Target: carboxymuconolactone decarboxylase-like domain-containing protein, from Cryptococcus. Sequence: MSERCPPLAPSELTDAQRPLYDTLAHMAASFGDKFTHTLPNGALIGPFNPHLRTPEISTSFWQTALKVFGAPGLTPKMQEVIIMLIAAHLDCKYMLYCHSRLAKVAGFDKECRDALARGKAGSGETWDKESQVAFEVATALITEKGGLRKDIWDRGVETVGSKVLYSAIQLVGLYHHQAFVLNGFDIGYPEDEDLLV
Starting binder, 76 residues: MLFFTREQLKELIKKYREAIKSGEMKNWEQASIYELGLALIEYAMNKEDDEEIYEELSQLHEAVLEEYKKFLDKNS

In silico complex, binder last:
């Protein structure tokens, strides 16, 4: 657990933090037992913790996140490819921890999840064309300077359509923001659990 | 992406309704927190195939929107 950002029990919340905590607790609960997001005393961990320090700012961040998560055609696999690549590039431990598990829920086999954790494309039966687009777009935006290469843009439009491509780009930005929050507050993952699955 | 079960959605609905009934939602002191709550309900509605749960979420959305309008009127 982070010394910069110790988990807050519900009894420790200020009036300004409480409404955001309540909403984030609903969001965290949606993950059930897929990974650890809530301590036995009700304190939230992972990304749900540091955002409580800036409730005015972070309420807007999570509103944007929900819109991106729900973007039509931005599939669970596409989302997990993008998030895993950002987590790998920035060595964001909690993000790797929870999204390795969510990538499994999305349907990626172990070889794909391991490749993503190393910043590499998957292959085989569980790796689809939409995942390949997500990989190419995210990798280029993460590792190359300047505008997204035209060939990657054109293949993205052809494969998933303009609106899905726009949403994928938004997710790349959104999860750099999330990774910087996690890393800035030095948020780790549960030490008694494996990093990757 | 979020992964609500039927039981988790019922709990979410129950908690929001309790907050409205008790008057606790009136302690939400900024527009963005109402907008976040509405966005969460909308996300759940867009993913929901069960018509009973969808209708409950839709009714909740209307109730929270009414509270948001009261908040805006008081703070205009």
């Amino acid at each position: 657990m982070s010394e910069r950002c110790p988990p807050l029990a519900p009894s420790e919340l200020t009036d300004a933090q409480r409404p955001l905590y309540d909403t984030l607790a609903h969001m965290a609960a949606s993950f059930g037992d897929k990974f650890t997001h809530t301590l036995p005393n009700g304190a939230l961990i992972g990304p749900f913790n540091p955002h409580l320090r800036t409730p005015e700012i972070s309420t807007s961040f999570w509103q944007t996140a929900l819109k991106v998560f729900g973007a039509p055609g931005l599939t669970p696999k596409m989302q997990e490819v993008i998030i895993m690549l950002i987590a790998a590039h920035l060595d964001c431990k909690y993000m790797l921890y929870c999204h390795s598990r969510l990538a499994k829920v999305a349907g990626f086999d172990k070889e794909c999840r391991d490749a993503l954790a190393r910043g590499k494309a998957g292959s085989g039966e569980t790796w689809d064309k939409e995942s390949q687009v997500a990989f190419e777009v995210a990798t280029a935006l993460i590792t190359e300077k300047g505008g997204l290469r035209k060939d990657i843009w054109d293949r993205g439009v052809e494969t998933v359509g303009s609106k899905v491509l726009y949403s994928a780009i938004q997710l790349v930005g959104l999860y750099h923001h999330q990774a910087f929050v996690l890393n800035g507050f030095d948020i780790g993952y549960p030490e008694d659990e494996d990093l990757l699955v | 992406m979020l992964f609500f079960t039927r039981e988790q959605l019922k709990e979410l609905i129950k908690k929001y309704r309790e907050a409205i009934k008790s008057g606790e939602m009136k302690n939400w002191e900024q527009a963005s927190i109402y907008e976040l709550g509405l966005a969460l309900i909308e996300y759940a509605m867009n993913k929901e195939d069960d018509e009973e749960i969808y209708e409950e979420l839709s009714q909740l959305h209307e109730a929270v929107l009414e509270e948001y309008k009261k908040f805006l009127d008081k703070n205009s």
Every structure and every binding effect described here is computed; none has been measured.

Q: What happens to predicted binding if we go with Q30D?

A: It improves, and Asp30 is carried forward. This residue sits in the binder's loop just before its second helix. Gln30 rests against the target's Glu56, while Asp30 hardly reaches it. The contacts don't explain the gain: the mutation gives up a contact and brings a negative charge towards another negative charge.

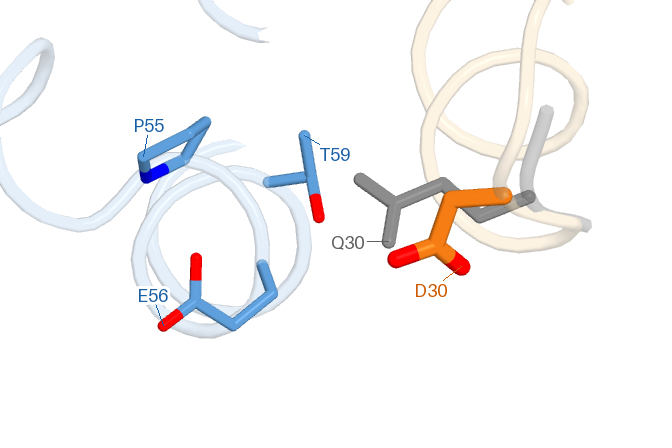
Close-up of Q30D, with the old side chain in gray, the new one in orange and the target's Pro55, Glu56 and Thr59 in blue. Dashes in these pictures mark polar contacts in a single prediction; the text counts only contacts that most of the models share.

Q: Does F3Y + Q8S render the binder less effective at binding the target?

A: No, more effective, by prediction, and both mutations join the best design so far. Residue 3 lies in the binder's leading loop. Tyr3 keeps its backbone hydrogen bond to the target's Ser30 and its packing against Phe31, Leu102 and Val105, and adds contact with Lys34. On the first helix, Ser8 loses the hydrogen bond that Gln8's side chain makes to the backbone of the target's Ala29. Perhaps the fuller contact around Tyr3 outweighs that loss, but the pair is tested only together.

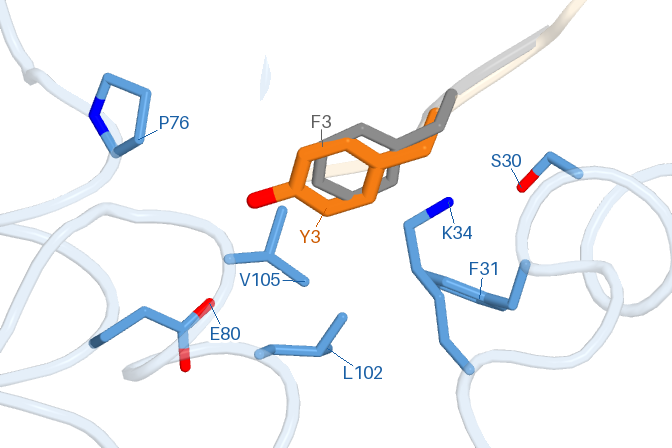
Close-up of F3Y beside the target's Ser30, Phe31, Lys34, Leu102 and Val105.

Q: What does Y16H + Y43S do to the predicted strength of the complex?

A: It weakens it greatly, so both tyrosines stay. Tyr16, on the first helix, leans on the target's His26. Tyr43, on the second, covers the target's Leu66, Phe69 and Gly70. With both replaced, the model no longer places either residue reliably, so there are no new contacts to read. A likely factor is that serine is too small and polar to cover a greasy patch, though His16 may share the blame.

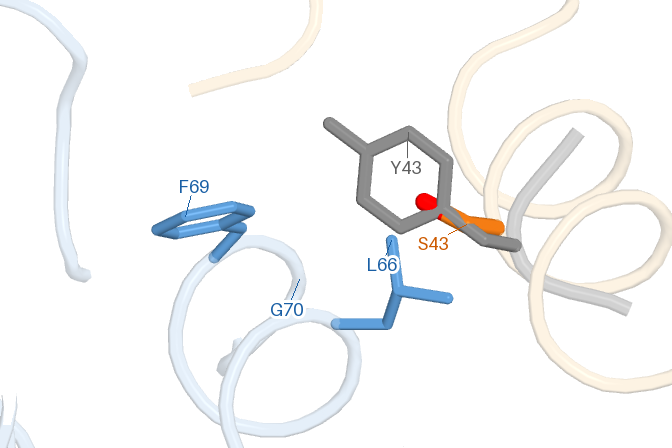
Close-up of Y43S near the target's Leu66, Phe69 and Gly70.

Q: Evaluate how E35T affects this binder compared with the best design so far.

A: It probably underperforms by a wide margin, and Glu35 stays. That is surprising on contacts alone. Glu35, on the second helix, only grazes the target's Gln63, whereas Thr35 hydrogen-bonds to it. Elsewhere, Tyr16 gains a hydrogen bond to the target's Thr23 and Glu42 a salt bridge with Lys67, while Ser32 loses its hydrogen bond to Thr59. Nothing in that balance accounts for so large a drop.

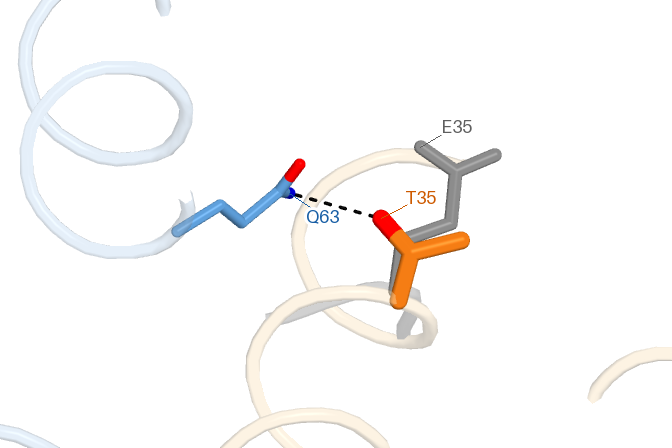
Close-up of E35T beside the target's Gln63.

Q: If the binder carried Y3W + Y43R, would its predicted binding to the target get stronger?

A: No, it would weaken instead, and severely; the best design so far is unchanged. Tyr3 sits among the target's Phe31, Lys34, Leu102 and Val105, and Tyr43 against Leu66, Phe69 and Gly70. In this variant neither new side chain has a trustworthy position. Arginine's charge probably suits the greasy surface under residue 43 poorly, but the variant can't say how much of the loss belongs to Trp3.

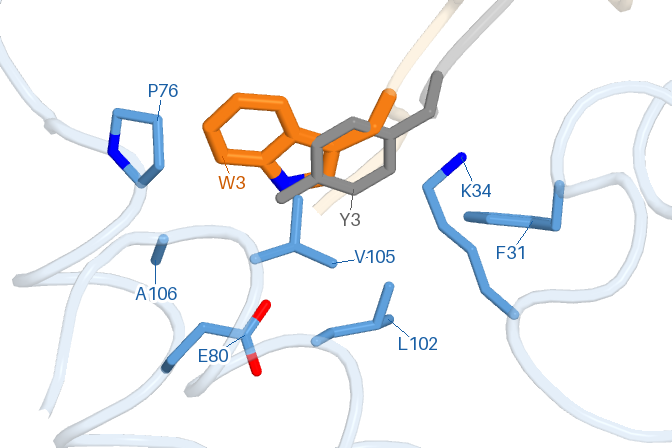
Close-up of Y3W near the target's Phe31, Lys34, Leu102 and Val105.

Q: What happens to predicted binding if we go with S32G + G37A?

A: It improves, and both mutations are kept. They lie on the second helix. Ser32 hydrogen-bonds to the target's Thr59 through its side chain and to Gln63 through its backbone; Gly32 merely skims both. Gly37 has no steady contact, and Ala37 just grazes Thr23. Meanwhile the binder's Tyr16 gains a hydrogen bond to Thr23, which may help, but the contacts don't settle why the pair wins or which mutation matters.

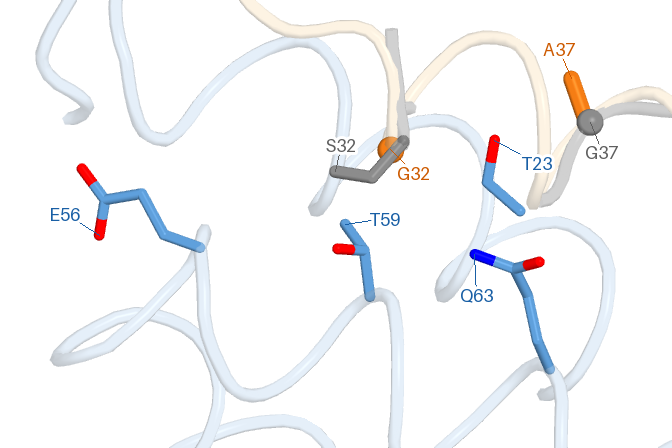
Close-up of S32G and G37A near the target's Thr23, Thr59 and Gln63.

Q: Does F4L render the binder less effective at binding the target?

A: Yes, less effective, according to the prediction, so Phe4 stays. In the leading loop, Phe4 lies against the target's His26 and Ser30. Leu4 keeps Ser30 but loses His26, and new contact between the binder's Leu2 and the target's Leu66 doesn't make up for it. The likely reason is that leucine is smaller and lacks the aromatic face that phenylalanine offers to histidine.

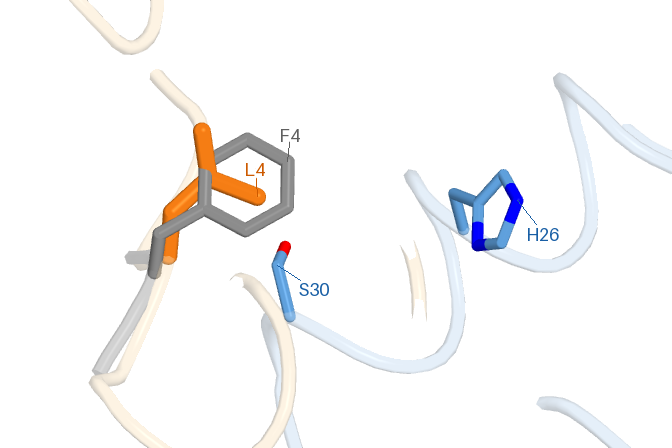
Close-up of F4L beside the target's His26 and Ser30.

Q: What does K15I do to the predicted strength of the complex?

A: It weakens it, and Lys15 is retained. On the first helix, lysine and isoleucine both rest against the target's His26, so the contacts alone don't explain the loss. What does change is the charge: isoleucine is greasy and neutral, and losing lysine's positive end may be the cost.

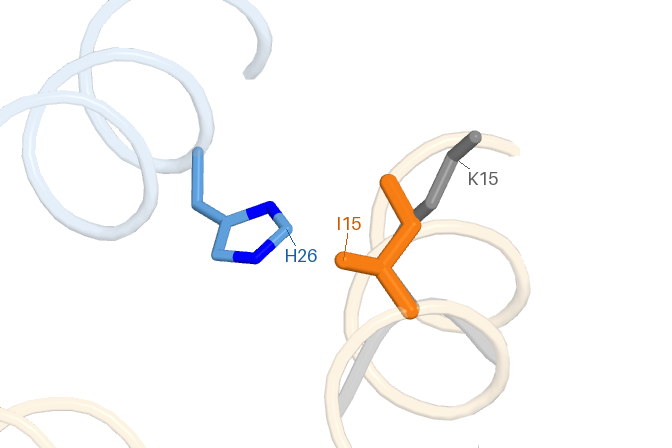
Close-up of K15I beside the target's His26.

Q: Evaluate how Y3F + I33L affects this binder compared with the best design so far.

A: It probably matches it, so neither mutation is adopted. Phe3 keeps every contact of Tyr3, including the backbone hydrogen bond to the target's Ser30. On the second helix, Leu33 covers the same Pro19, Leu20 and Thr59 as Ile33. The swaps exchange like for like, which fits the even result, although two small opposite effects could also cancel.

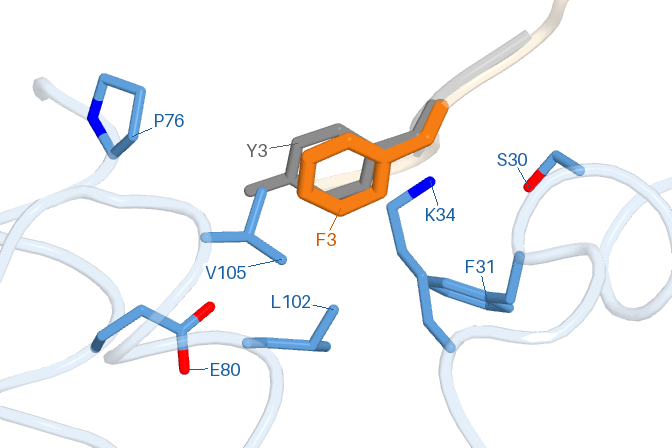
Close-up of Y3F beside the target's Ser30, Phe31, Lys34, Leu102 and Val105.

Q: If the binder carried A37L + L40I, would its predicted binding to the target get stronger?

A: No, binding would stay about the same, and the best design so far stands. On the second helix, Ile40 keeps Leu40's contacts with the target's Met27 and Leu66 and adds Thr23, while Leu37 finds no steady partner. Elsewhere, Lys15 gains a salt bridge with the target's Asp22, but Phe4 and Tyr16 both lose His26, and Tyr16 its hydrogen bond to Thr23. These gains and losses may roughly balance.

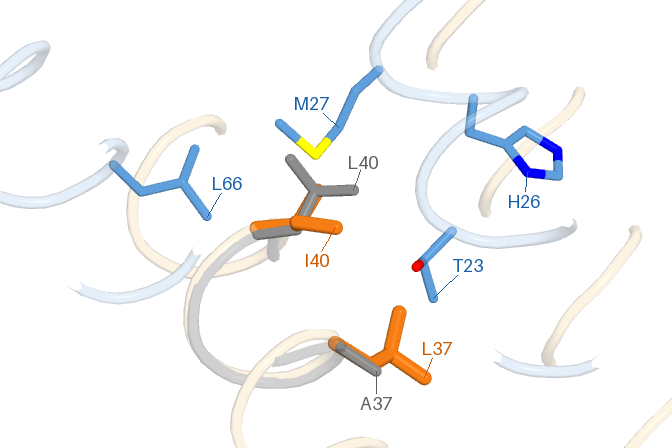
Close-up of L40I and A37L near the target's Thr23, His26, Met27 and Leu66.

Q: What happens to predicted binding if we go with E11D + L36D?

A: It gets much weaker, and both mutations are dropped. Leu36, on the second helix, nestles among the target's Thr23, Thr59, Trp62 and Gln63; Asp36 holds on to Thr59 alone. On the first helix, Asp11 loses Glu11's faint touch on His26, and Phe4 loses His26 too. A charged, shorter side chain in place of leucine is the likelier culprit, but the variant doesn't isolate it.

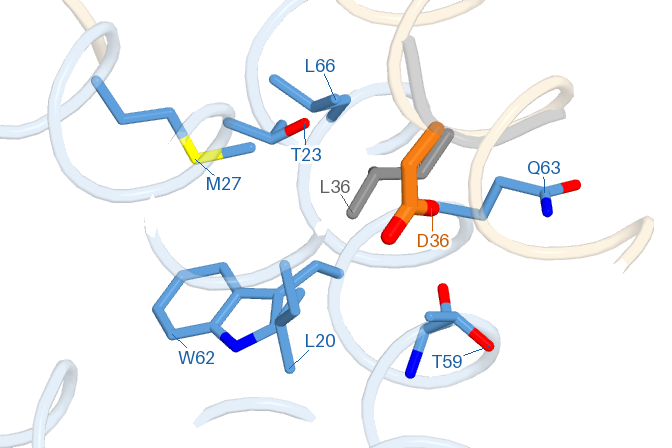
Close-up of L36D near the target's Thr23, Thr59, Trp62 and Gln63.

Q: Does Y3K render the binder less effective at binding the target?

A: Yes, far less effective in the prediction, and here a single mutation is responsible. Lys3 loses the packing against the target's Phe31, Lys34, Leu102 and Val105, and its backbone no longer hydrogen-bonds to Ser30. Met1 also loses its backbone hydrogen bond to the target's Gln79, and Phe4 its contact with His26. Lysine probably fails because its charge suits neither the greasy neighbours nor the like-charged Lys34.

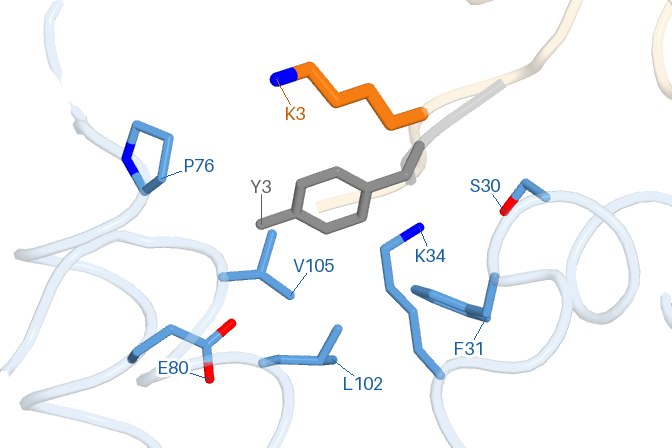
Close-up of Y3K near the target's Ser30, Phe31, Lys34, Leu102 and Val105.

Q: What does Y16F + G32E do to the predicted strength of the complex?

A: It weakens it, so Tyr16 and Gly32 remain. Phe16 still lies against the target's His26 but, without the hydroxyl, can't keep the hydrogen bond to Thr23. Glu32 gains contact with Thr59. The lost hydrogen bond is a plausible cause, yet Glu32 could be equally to blame.

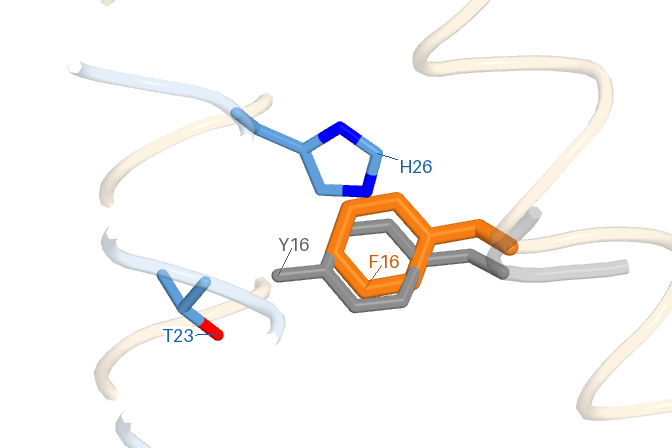
Close-up of Y16F beside the target's Thr23 and His26.

Q: Evaluate how L40M + Y43F affects this binder compared with the best design so far.

A: It probably underperforms badly, and neither mutation is kept. Met40 retains the target's Met27 and picks up Thr23 and His26, but lets go of Leu66. Phe43 keeps all of Tyr43's contacts. Around them, Met1 loses its backbone hydrogen bond to Gln79, Leu2 loses Phe69 and Phe4 loses His26. Those scattered losses fit a poorer interface, but don't show which mutation causes them.

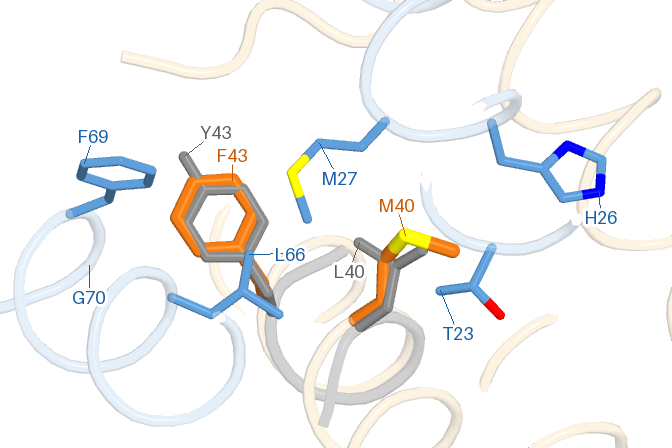
Close-up of L40M and Y43F near the target's Met27, Leu66, Phe69 and Gly70.

Q: If the binder carried A37Q, would its predicted binding to the target get stronger?

A: No, it would weaken instead, and Ala37 stays. Both side chains only graze the target's Thr23, so the contacts offer no clear explanation. Possibly the longer, polar glutamine pays a price for sitting at the interface without gaining a partner.

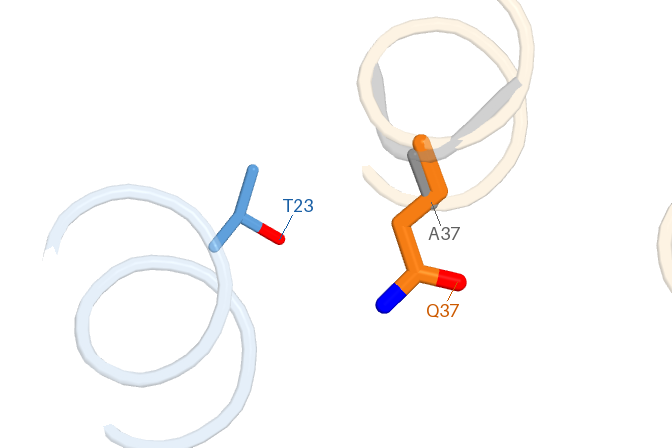
Close-up of A37Q beside the target's Thr23.

Q: What happens to predicted binding if we go with F4Y + S8D?

A: It gets weaker, leaving the best design so far in place. Tyr4 keeps Phe4's contacts with the target's His26 and Ser30, and its side chain even gains a hydrogen bond to His26's backbone. Asp8, like Ser8, only skims Ala29 and Ser30, while Tyr3 loses Lys34. The extra hydrogen bond evidently isn't enough, and the contacts don't reveal which mutation does the harm.

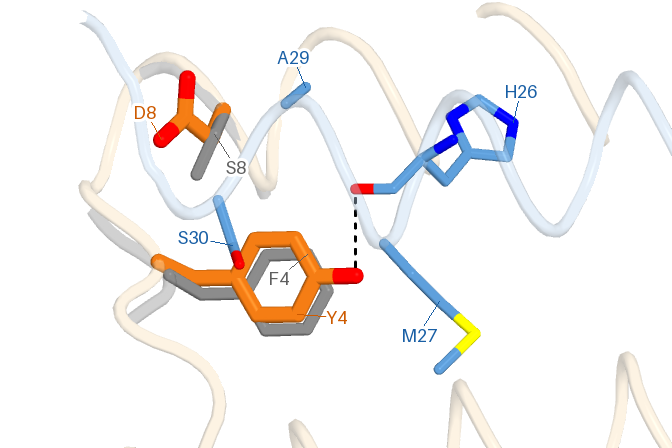
Close-up of F4Y and S8D near the target's His26, Ala29 and Ser30.

Q: Does L12Y + E35T render the binder less effective at binding the target?

A: Yes, less effective, as modelled, and both mutations are rejected. On the first helix, Tyr12 still rests against the target's His26, as Leu12 does. Thr35 again hydrogen-bonds to Gln63, and Phe4 loses His26. Since E35T is already harmful alone, it may account for the loss here; the effect of L12Y remains unclear.

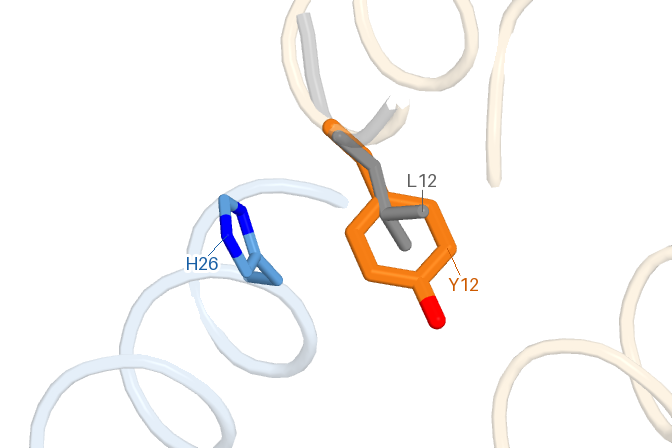
Close-up of L12Y beside the target's His26.

Q: So which design finishes best?

A: The one carrying Q30D, F3Y, Q8S, S32G and G37A, predicted to bind far better than the starting binder.

Final binder: MLYFTRESLKELIKKYREAIKSGEMKNWEDAGIYELALALIEYAMNKEDDEEIYEELSQLHEAVLEEYKKFLDKNS

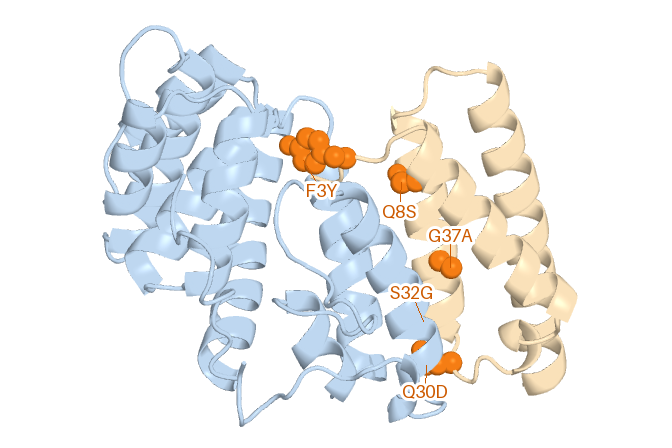
The whole final complex, with the target in pale blue, the binder in pale orange and the side chains that differ from the start as orange spheres.

Q: What, then, does this target want from a binder?

A: The predictions favor an aromatic residue at position 3, where Tyr or Phe fits among the target's Phe31, Lys34, Leu102 and Val105; lysine there is very costly. They favor Phe4 over leucine against His26, with Tyr4 unproven because it was tried only alongside S8D.

Along the second helix, they favor greasy side chains facing the target: Ile or Leu at 33, Leu at 36, Leu or perhaps Ile at 40, and Tyr at 43 over Leu66, Phe69 and Gly70. Charged or small polar replacements at 36 and 43 appear only in variants that do much worse, though always with a partner mutation. On the first helix, Lys15 is worth keeping, and Tyr16 probably is too, since it reaches both His26 and Thr23.

Two cautions remain. Glu35 and Ala37 have only slight contact with the target, yet E35T and A37Q each weaken predicted binding alone, so a quiet position isn't necessarily a free one. And an added hydrogen bond is no guarantee: Thr35 and Tyr4 both gain one in variants that lose.